The starting design was an antibody Fv against a nuclear transport factor 2 family protein from Flavobacterium. Its structures, and whether each change raised, lowered or preserved binding, were computed rather than measured.

Target sequence: MKIKTVCADKMILQSISESSVKGNKLSNESAAEFYKSIATIPSTMKFQEKILSYNIQIDGTMAHVWTPYEFYLNDKLSHTGVNTFTLFKEKDSWKIIYLIDTRRK

Starting design: VH: QVQLVQSGGGVVQPRRSLRLSCAASGFTFSNFSMHWVRQAPGKGLEWVAVIKSNGGSTYYADSVKGRFTVSRDNSKNTLYLQMNSLRAEDTSVYYCAREPGGYSFRLWPLNFFATWGQGTLVTVSS VL: QPVLTQPPSASGSPGQRVTISCSGSSSFDDWYKINWYQQLPGTAPKLLIYSDDFRPSGVPDRFSGSKSGTSASLAISGLQSEDEAVYYCAATDGSFEPTTVFGGGTKLTVL

Numbering runs sequentially along each chain. Antibody residues are labelled heavy or light, and the rest belong to the target.

Heavy CDR-H3 supplied much of the interface. Heavy Arg106 formed a salt bridge with target Asp101, heavy Leu107 lay against the helix carrying Phe34 and Ile38, and heavy Trp108 met Leu73 and His79. The light chain reached the target loop around Ser20, the chain end at Lys105, and the surface around Met45 and Asn74.

## Trial 1: heavy Pro109Phe

Heavy Pro109Phe was flagged as probably binding more tightly than the starting design. Proline at this CDR-H3 position had no lasting target contact, whereas phenylalanine nestled against Met45, Phe71 and Leu73. Covering that hydrophobic patch plausibly explained the gain, and the variant became the running best.

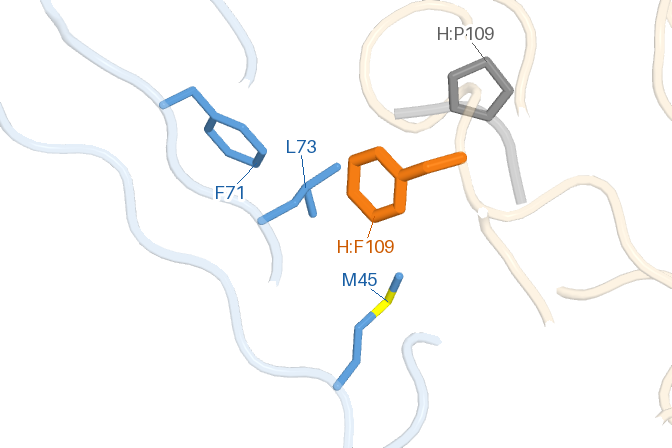
Heavy Pro109Phe beside target Met45, Phe71 and Leu73, with the old side chain gray, the new one orange and target residues blue. Dashes in these pictures mark polar contacts in a single prediction; the text follows the consensus of the predictions, so the two can differ.

## Trial 2: heavy Ser53Ala

For heavy Ser53Ala, the computed verdict was an equivalent binder. The CDR-H2 serine had hydrogen-bonded to target Glu33 and Lys36, and alanine engaged neither. Heavy Asn54 picked up a bond to Glu33, perhaps compensating. The running best stood.

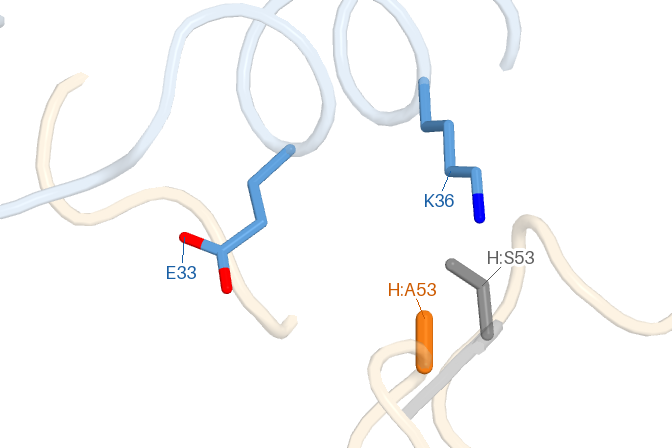
Heavy Ser53Ala with target Glu33 and Lys36.

## Trial 3: heavy Phe109Pro and light Asp29Glu

Combining heavy Phe109Pro with light Asp29Glu gave predicted binding far weaker than that of the running best. Proline abandoned Met45, Phe71 and Leu73, while the longer acid in CDR-L1 lost aspartate's hydrogen bond to Ser19. Trial 1 suggested that uncovering the patch contributed, but the glutamate's share was unknown. Both were dropped.

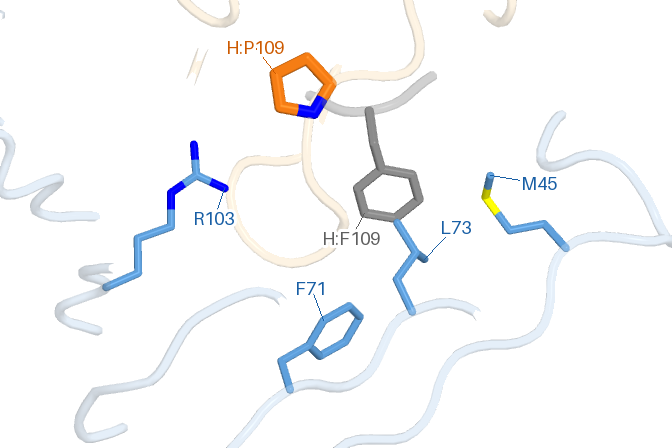
Heavy Phe109Pro with target Met45, Phe71, Leu73 and Arg103.

## Trial 4: heavy Phe105His

With heavy Phe105His, the antibody was expected to bind about as strongly as the running best. Phenylalanine had rested on target Ser27 and Asn28. Histidine lay against Ser27 and Glu29, hydrogen-bonded to Ser27, and kept the backbone bonds to Glu29 and Arg103. This polar surface seemed to accept either ring, and phenylalanine stayed.

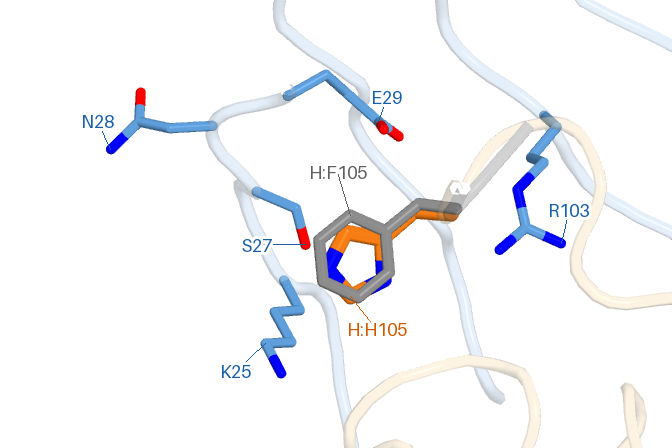
Heavy Phe105His with target Ser27, Asn28, Glu29 and Arg103.

## Trial 5: heavy Gly102Val

The heavy Gly102Val variant performed worse than the running best in the predictions. Glycine's backbone had hydrogen-bonded to Ser37 on the target helix. Valine touched Glu33 and Lys36 instead, and heavy Ser30 and Ser53 lost their bonds to that helix. A branched side chain probably crowded a close approach, so glycine remained.

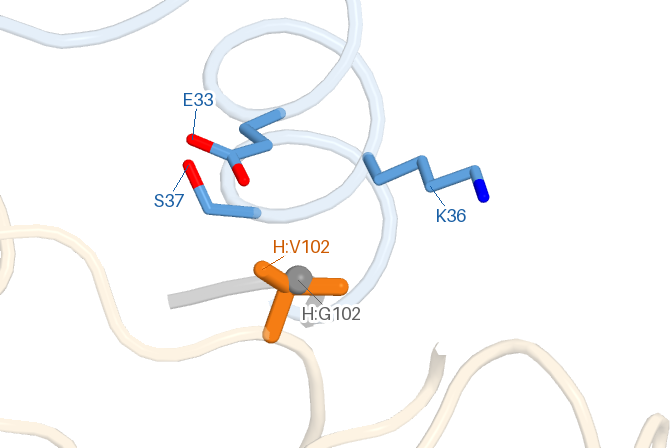
Heavy Gly102Val with target Glu33, Lys36 and Ser37.

## Trial 6: heavy Arg106Ile

Heavy Arg106Ile was probably indistinguishable in modelled binding from the running best. Arginine had paired with Asp101, bonded to the Gln14 backbone and leaned on Leu13, Phe34 and Leu99. Isoleucine lay against Leu13, Glu29 and Phe34 without a salt bridge, suggesting that nonpolar contact could substitute for charge here. It was not adopted.

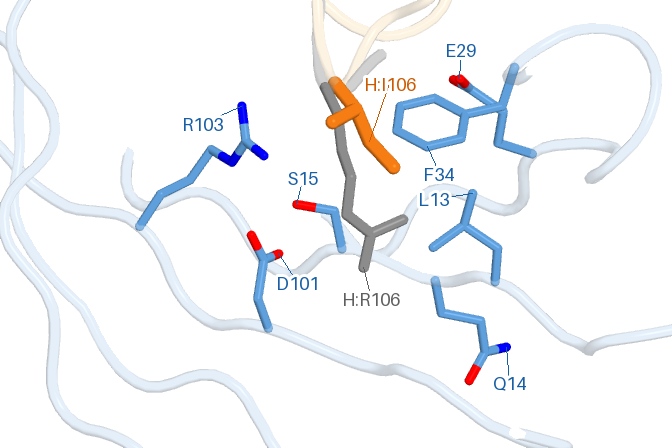
Heavy Arg106Ile with target Leu13, Gln14, Glu29, Phe34 and Asp101.

## Trial 7: heavy Phe109Leu

Heavy Phe109Leu yielded a predicted equal of the running best. Leucine still covered Met45 and Leu73, though it no longer reached Phe71. The patch apparently needed hydrophobic bulk more than an aromatic ring. Phenylalanine was kept.

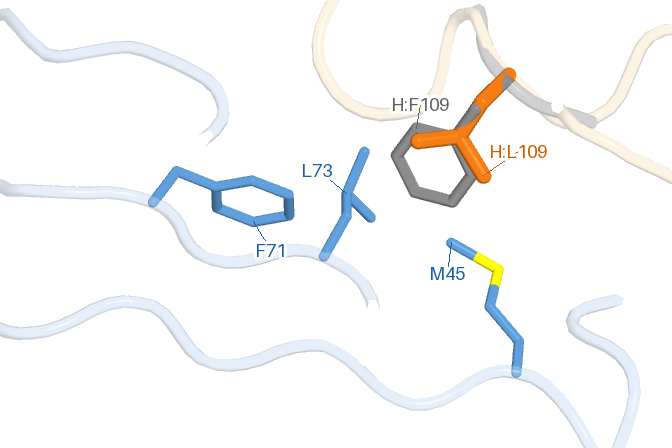
Heavy Phe109Leu with target Met45, Phe71 and Leu73.

## Trial 8: heavy Phe32Tyr

For heavy Phe32Tyr, computed binding was stronger than that of the running best. Both rings sat against target Thr40 from CDR-H1, and the added hydroxyl formed no new bond to the target, so the contacts did not explain the gain. This variant became the running best.

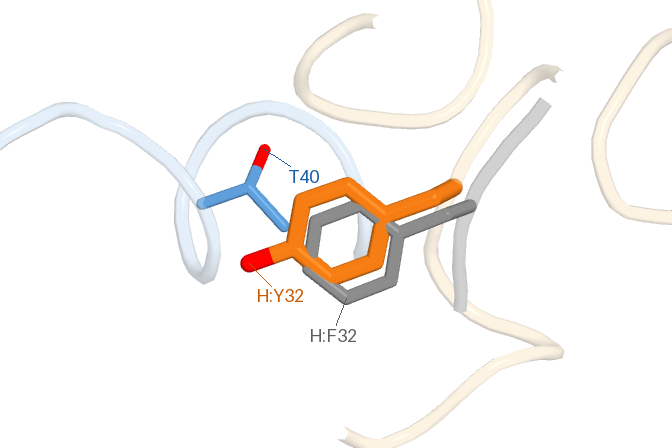
Heavy Phe32Tyr with target Thr40.

## Trial 9: heavy Ser104Tyr

Carrying heavy Ser104Tyr, the antibody was predicted to bind much as the running best did. Serine's hydrogen bond to Glu29 gave way to ring contacts with Glu29, Glu33 and Ser37, while heavy Arg106 slipped from Phe34 and Leu99. Gains and losses may have cancelled, and serine stayed.

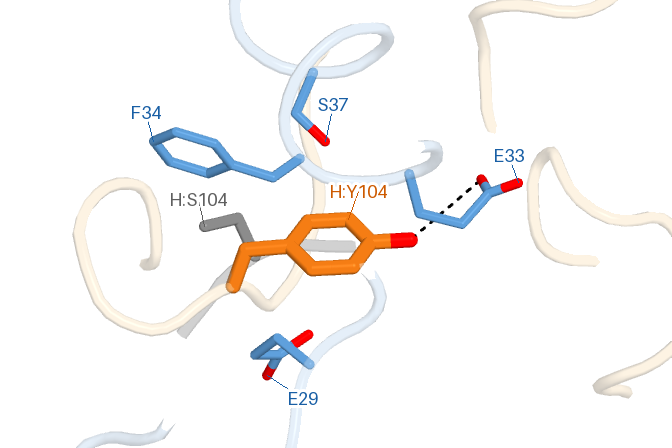
Heavy Ser104Tyr with target Glu29, Glu33, Phe34 and Ser37.

## Trial 10: heavy Arg106Gln

The heavy Arg106Gln variant performed on par with the running best in the model. Arginine's salt bridges, now to Glu29 and Asp101, disappeared. Glutamine hydrogen-bonded to Asp101 and Arg103 and touched Leu13 and Phe34. Positive charge again seemed dispensable, but the running best was unchanged.

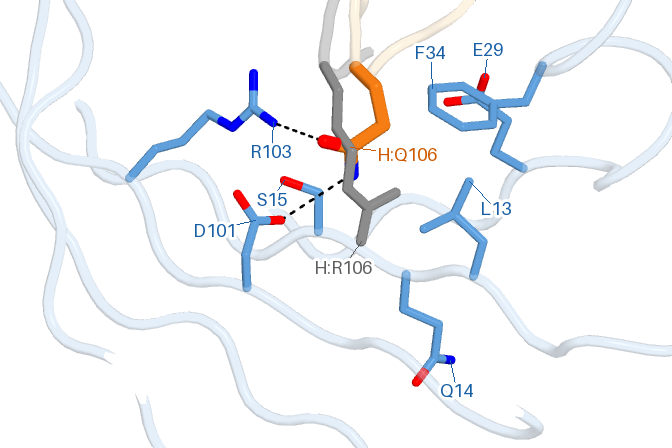
Heavy Arg106Gln with target Leu13, Glu29, Phe34, Asp101 and Arg103.

## Trial 11: heavy Phe112Met and light Phe54Ser

Heavy Phe112Met with light Phe54Ser was predicted to bind more loosely than the running best. In CDR-H3, methionine only grazed Pro42, which phenylalanine had covered. In CDR-L2, serine offered a hydrogen bond to Asn74 in place of a ring spanning Met45, Lys46, Leu73 and Asn74. Either loss of nonpolar contact could have been responsible, and the pair was discarded.

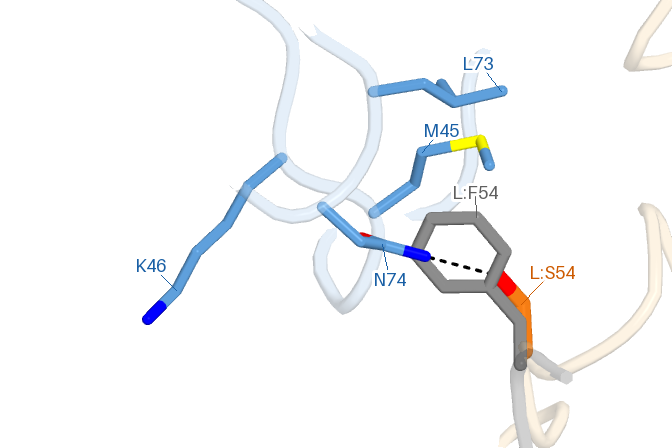
Light Phe54Ser with target Met45, Lys46, Leu73 and Asn74.

## Trial 12: heavy Asn54Gly

The computed verdict on heavy Asn54Gly was a comparable binder. In the running best, this CDR-H2 asparagine merely brushed Glu33 and Lys36, as did glycine, so there was probably little to lose. Asparagine remained.

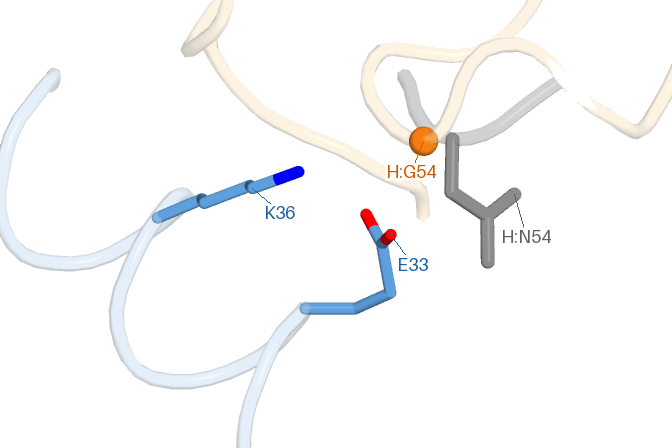
Heavy Asn54Gly with target Glu33 and Lys36.

## Trial 13: heavy Trp108Tyr

Predicted binding of heavy Trp108Tyr was level with that of the running best. Tyrosine preserved tryptophan's contact with His79 and added hydrogen bonds to Ser78 and His79. Such bonds replace bonds to water, which may explain why they brought no clear benefit. Tryptophan was retained.

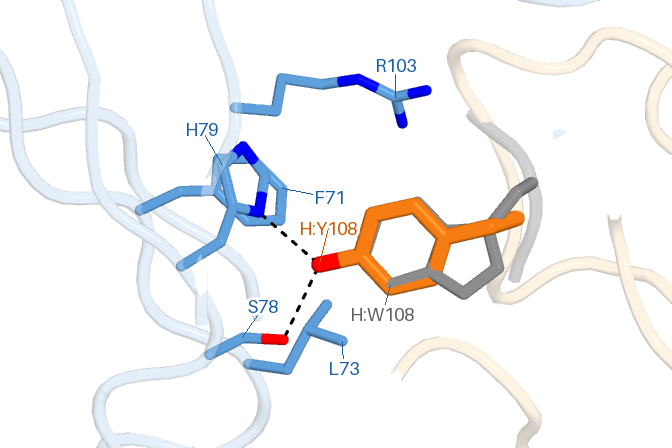
Heavy Trp108Tyr with target Ser78 and His79.

## Trial 14: heavy Arg106Phe and light Asp30Glu

Given heavy Arg106Phe and light Asp30Glu together, the antibody was expected to bind more strongly than the running best. Phenylalanine surrendered arginine's polar bonds but spread across Leu13, Glu29, Phe34, Leu99 and Asp101. Heavy Trp108, Phe109 and Leu110 also gained contact with Phe71, Phe47 and Ile41, respectively.

In CDR-L1, glutamate kept aspartate's contacts with Ser19 and Ser20 and added contact with Lys105, including a backbone hydrogen bond. Fuller hydrophobic packing, the added Lys105 contact or both might have helped, since neither substitution was tried alone. Both entered the running best.

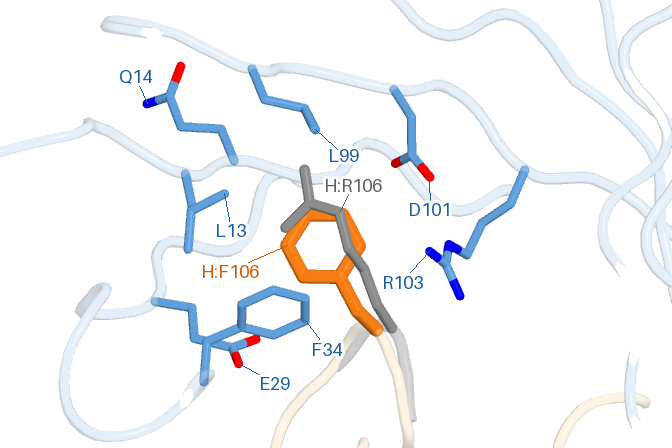
Heavy Arg106Phe with target Leu13, Glu29, Phe34, Leu99 and Asp101.

## Trial 15: heavy Glu99Pro and light Asp53Ser

Heavy Glu99Pro plus light Asp53Ser fared worse than the running best in the predictions. Serine in CDR-L2 lost aspartate's salt bridge to Lys76 and hydrogen bond to Asn74. Heavy position 99 had no stable target contact either way, though proline could have reshaped CDR-H3. The effects could not be separated, and neither substitution was kept.

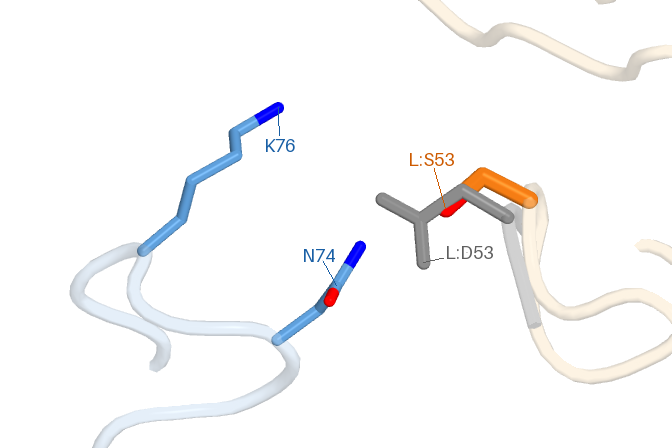
Light Asp53Ser with target Asn74 and Lys76.

## Trial 16: heavy Asn31Tyr and heavy Pro100Ala

Heavy Asn31Tyr with heavy Pro100Ala was flagged as probably binding less tightly than the running best. Tyrosine extended the CDR-H1 contact from Lys36 to Ala39 and Thr40. Alanine exchanged proline's packing against Thr40 for a backbone hydrogen bond, while heavy Gly101 and Phe105 lost backbone bonds to Thr40 and Arg103. CDR-H3 may have shifted through either substitution, and both were dropped.

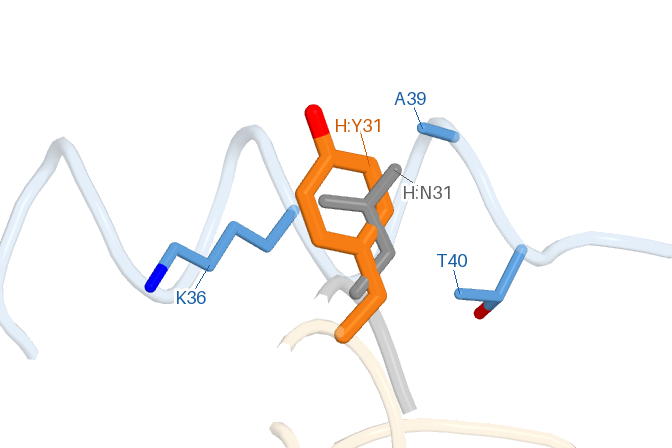
Heavy Asn31Tyr with target Lys36, Ala39 and Thr40.

## The resulting design

The overall best came from trial 14 and carried heavy Phe32Tyr, Arg106Phe and Pro109Phe with light Asp30Glu. It was predicted to bind far better than the starting design, with a confidently modelled interface.

Final design: VH: QVQLVQSGGGVVQPRRSLRLSCAASGFTFSNYSMHWVRQAPGKGLEWVAVIKSNGGSTYYADSVKGRFTVSRDNSKNTLYLQMNSLRAEDTSVYYCAREPGGYSFFLWFLNFFATWGQGTLVTVSS VL: QPVLTQPPSASGSPGQRVTISCSGSSSFDEWYKINWYQQLPGTAPKLLIYSDDFRPSGVPDRFSGSKSGTSASLAISGLQSEDEAVYYCAATDGSFEPTTVFGGGTKLTVL

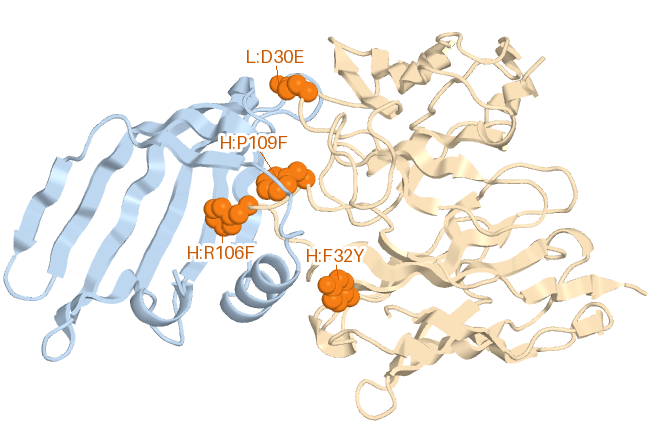
The final complex, with the target pale blue, the antibody pale orange and side chains differing from the start as orange spheres.

## What the predictions favored

The predictions favored a hydrophobic CDR-H3 stretch at heavy positions 105 to 110. The clearest preference was for phenylalanine or leucine at heavy 109, covering target Met45 and Leu73. Heavy 106 needed no charge, and the best design placed phenylalanine there against Leu13, Phe34 and Leu99. Heavy 105 and 108 each accepted an alternative aromatic ring, while heavy 53, 54 and 104 tolerated the changes tried.

Along the target helix, the model preferred tyrosine at heavy 32 and glycine at heavy 102. The best light chain offered glutamate at 30 near Ser20 and Lys105, aspartate at 53 for Lys76, and phenylalanine at 54 over Met45 and Leu73, although these positions were varied only in pairs.

The predictions argued against proline at heavy 109 and branched bulk at heavy 102. Less certainly, they discouraged removing the rings at heavy 112 and light 54, losing the salt bridge to Lys76, or altering heavy 99 and 100 at the base of CDR-H3.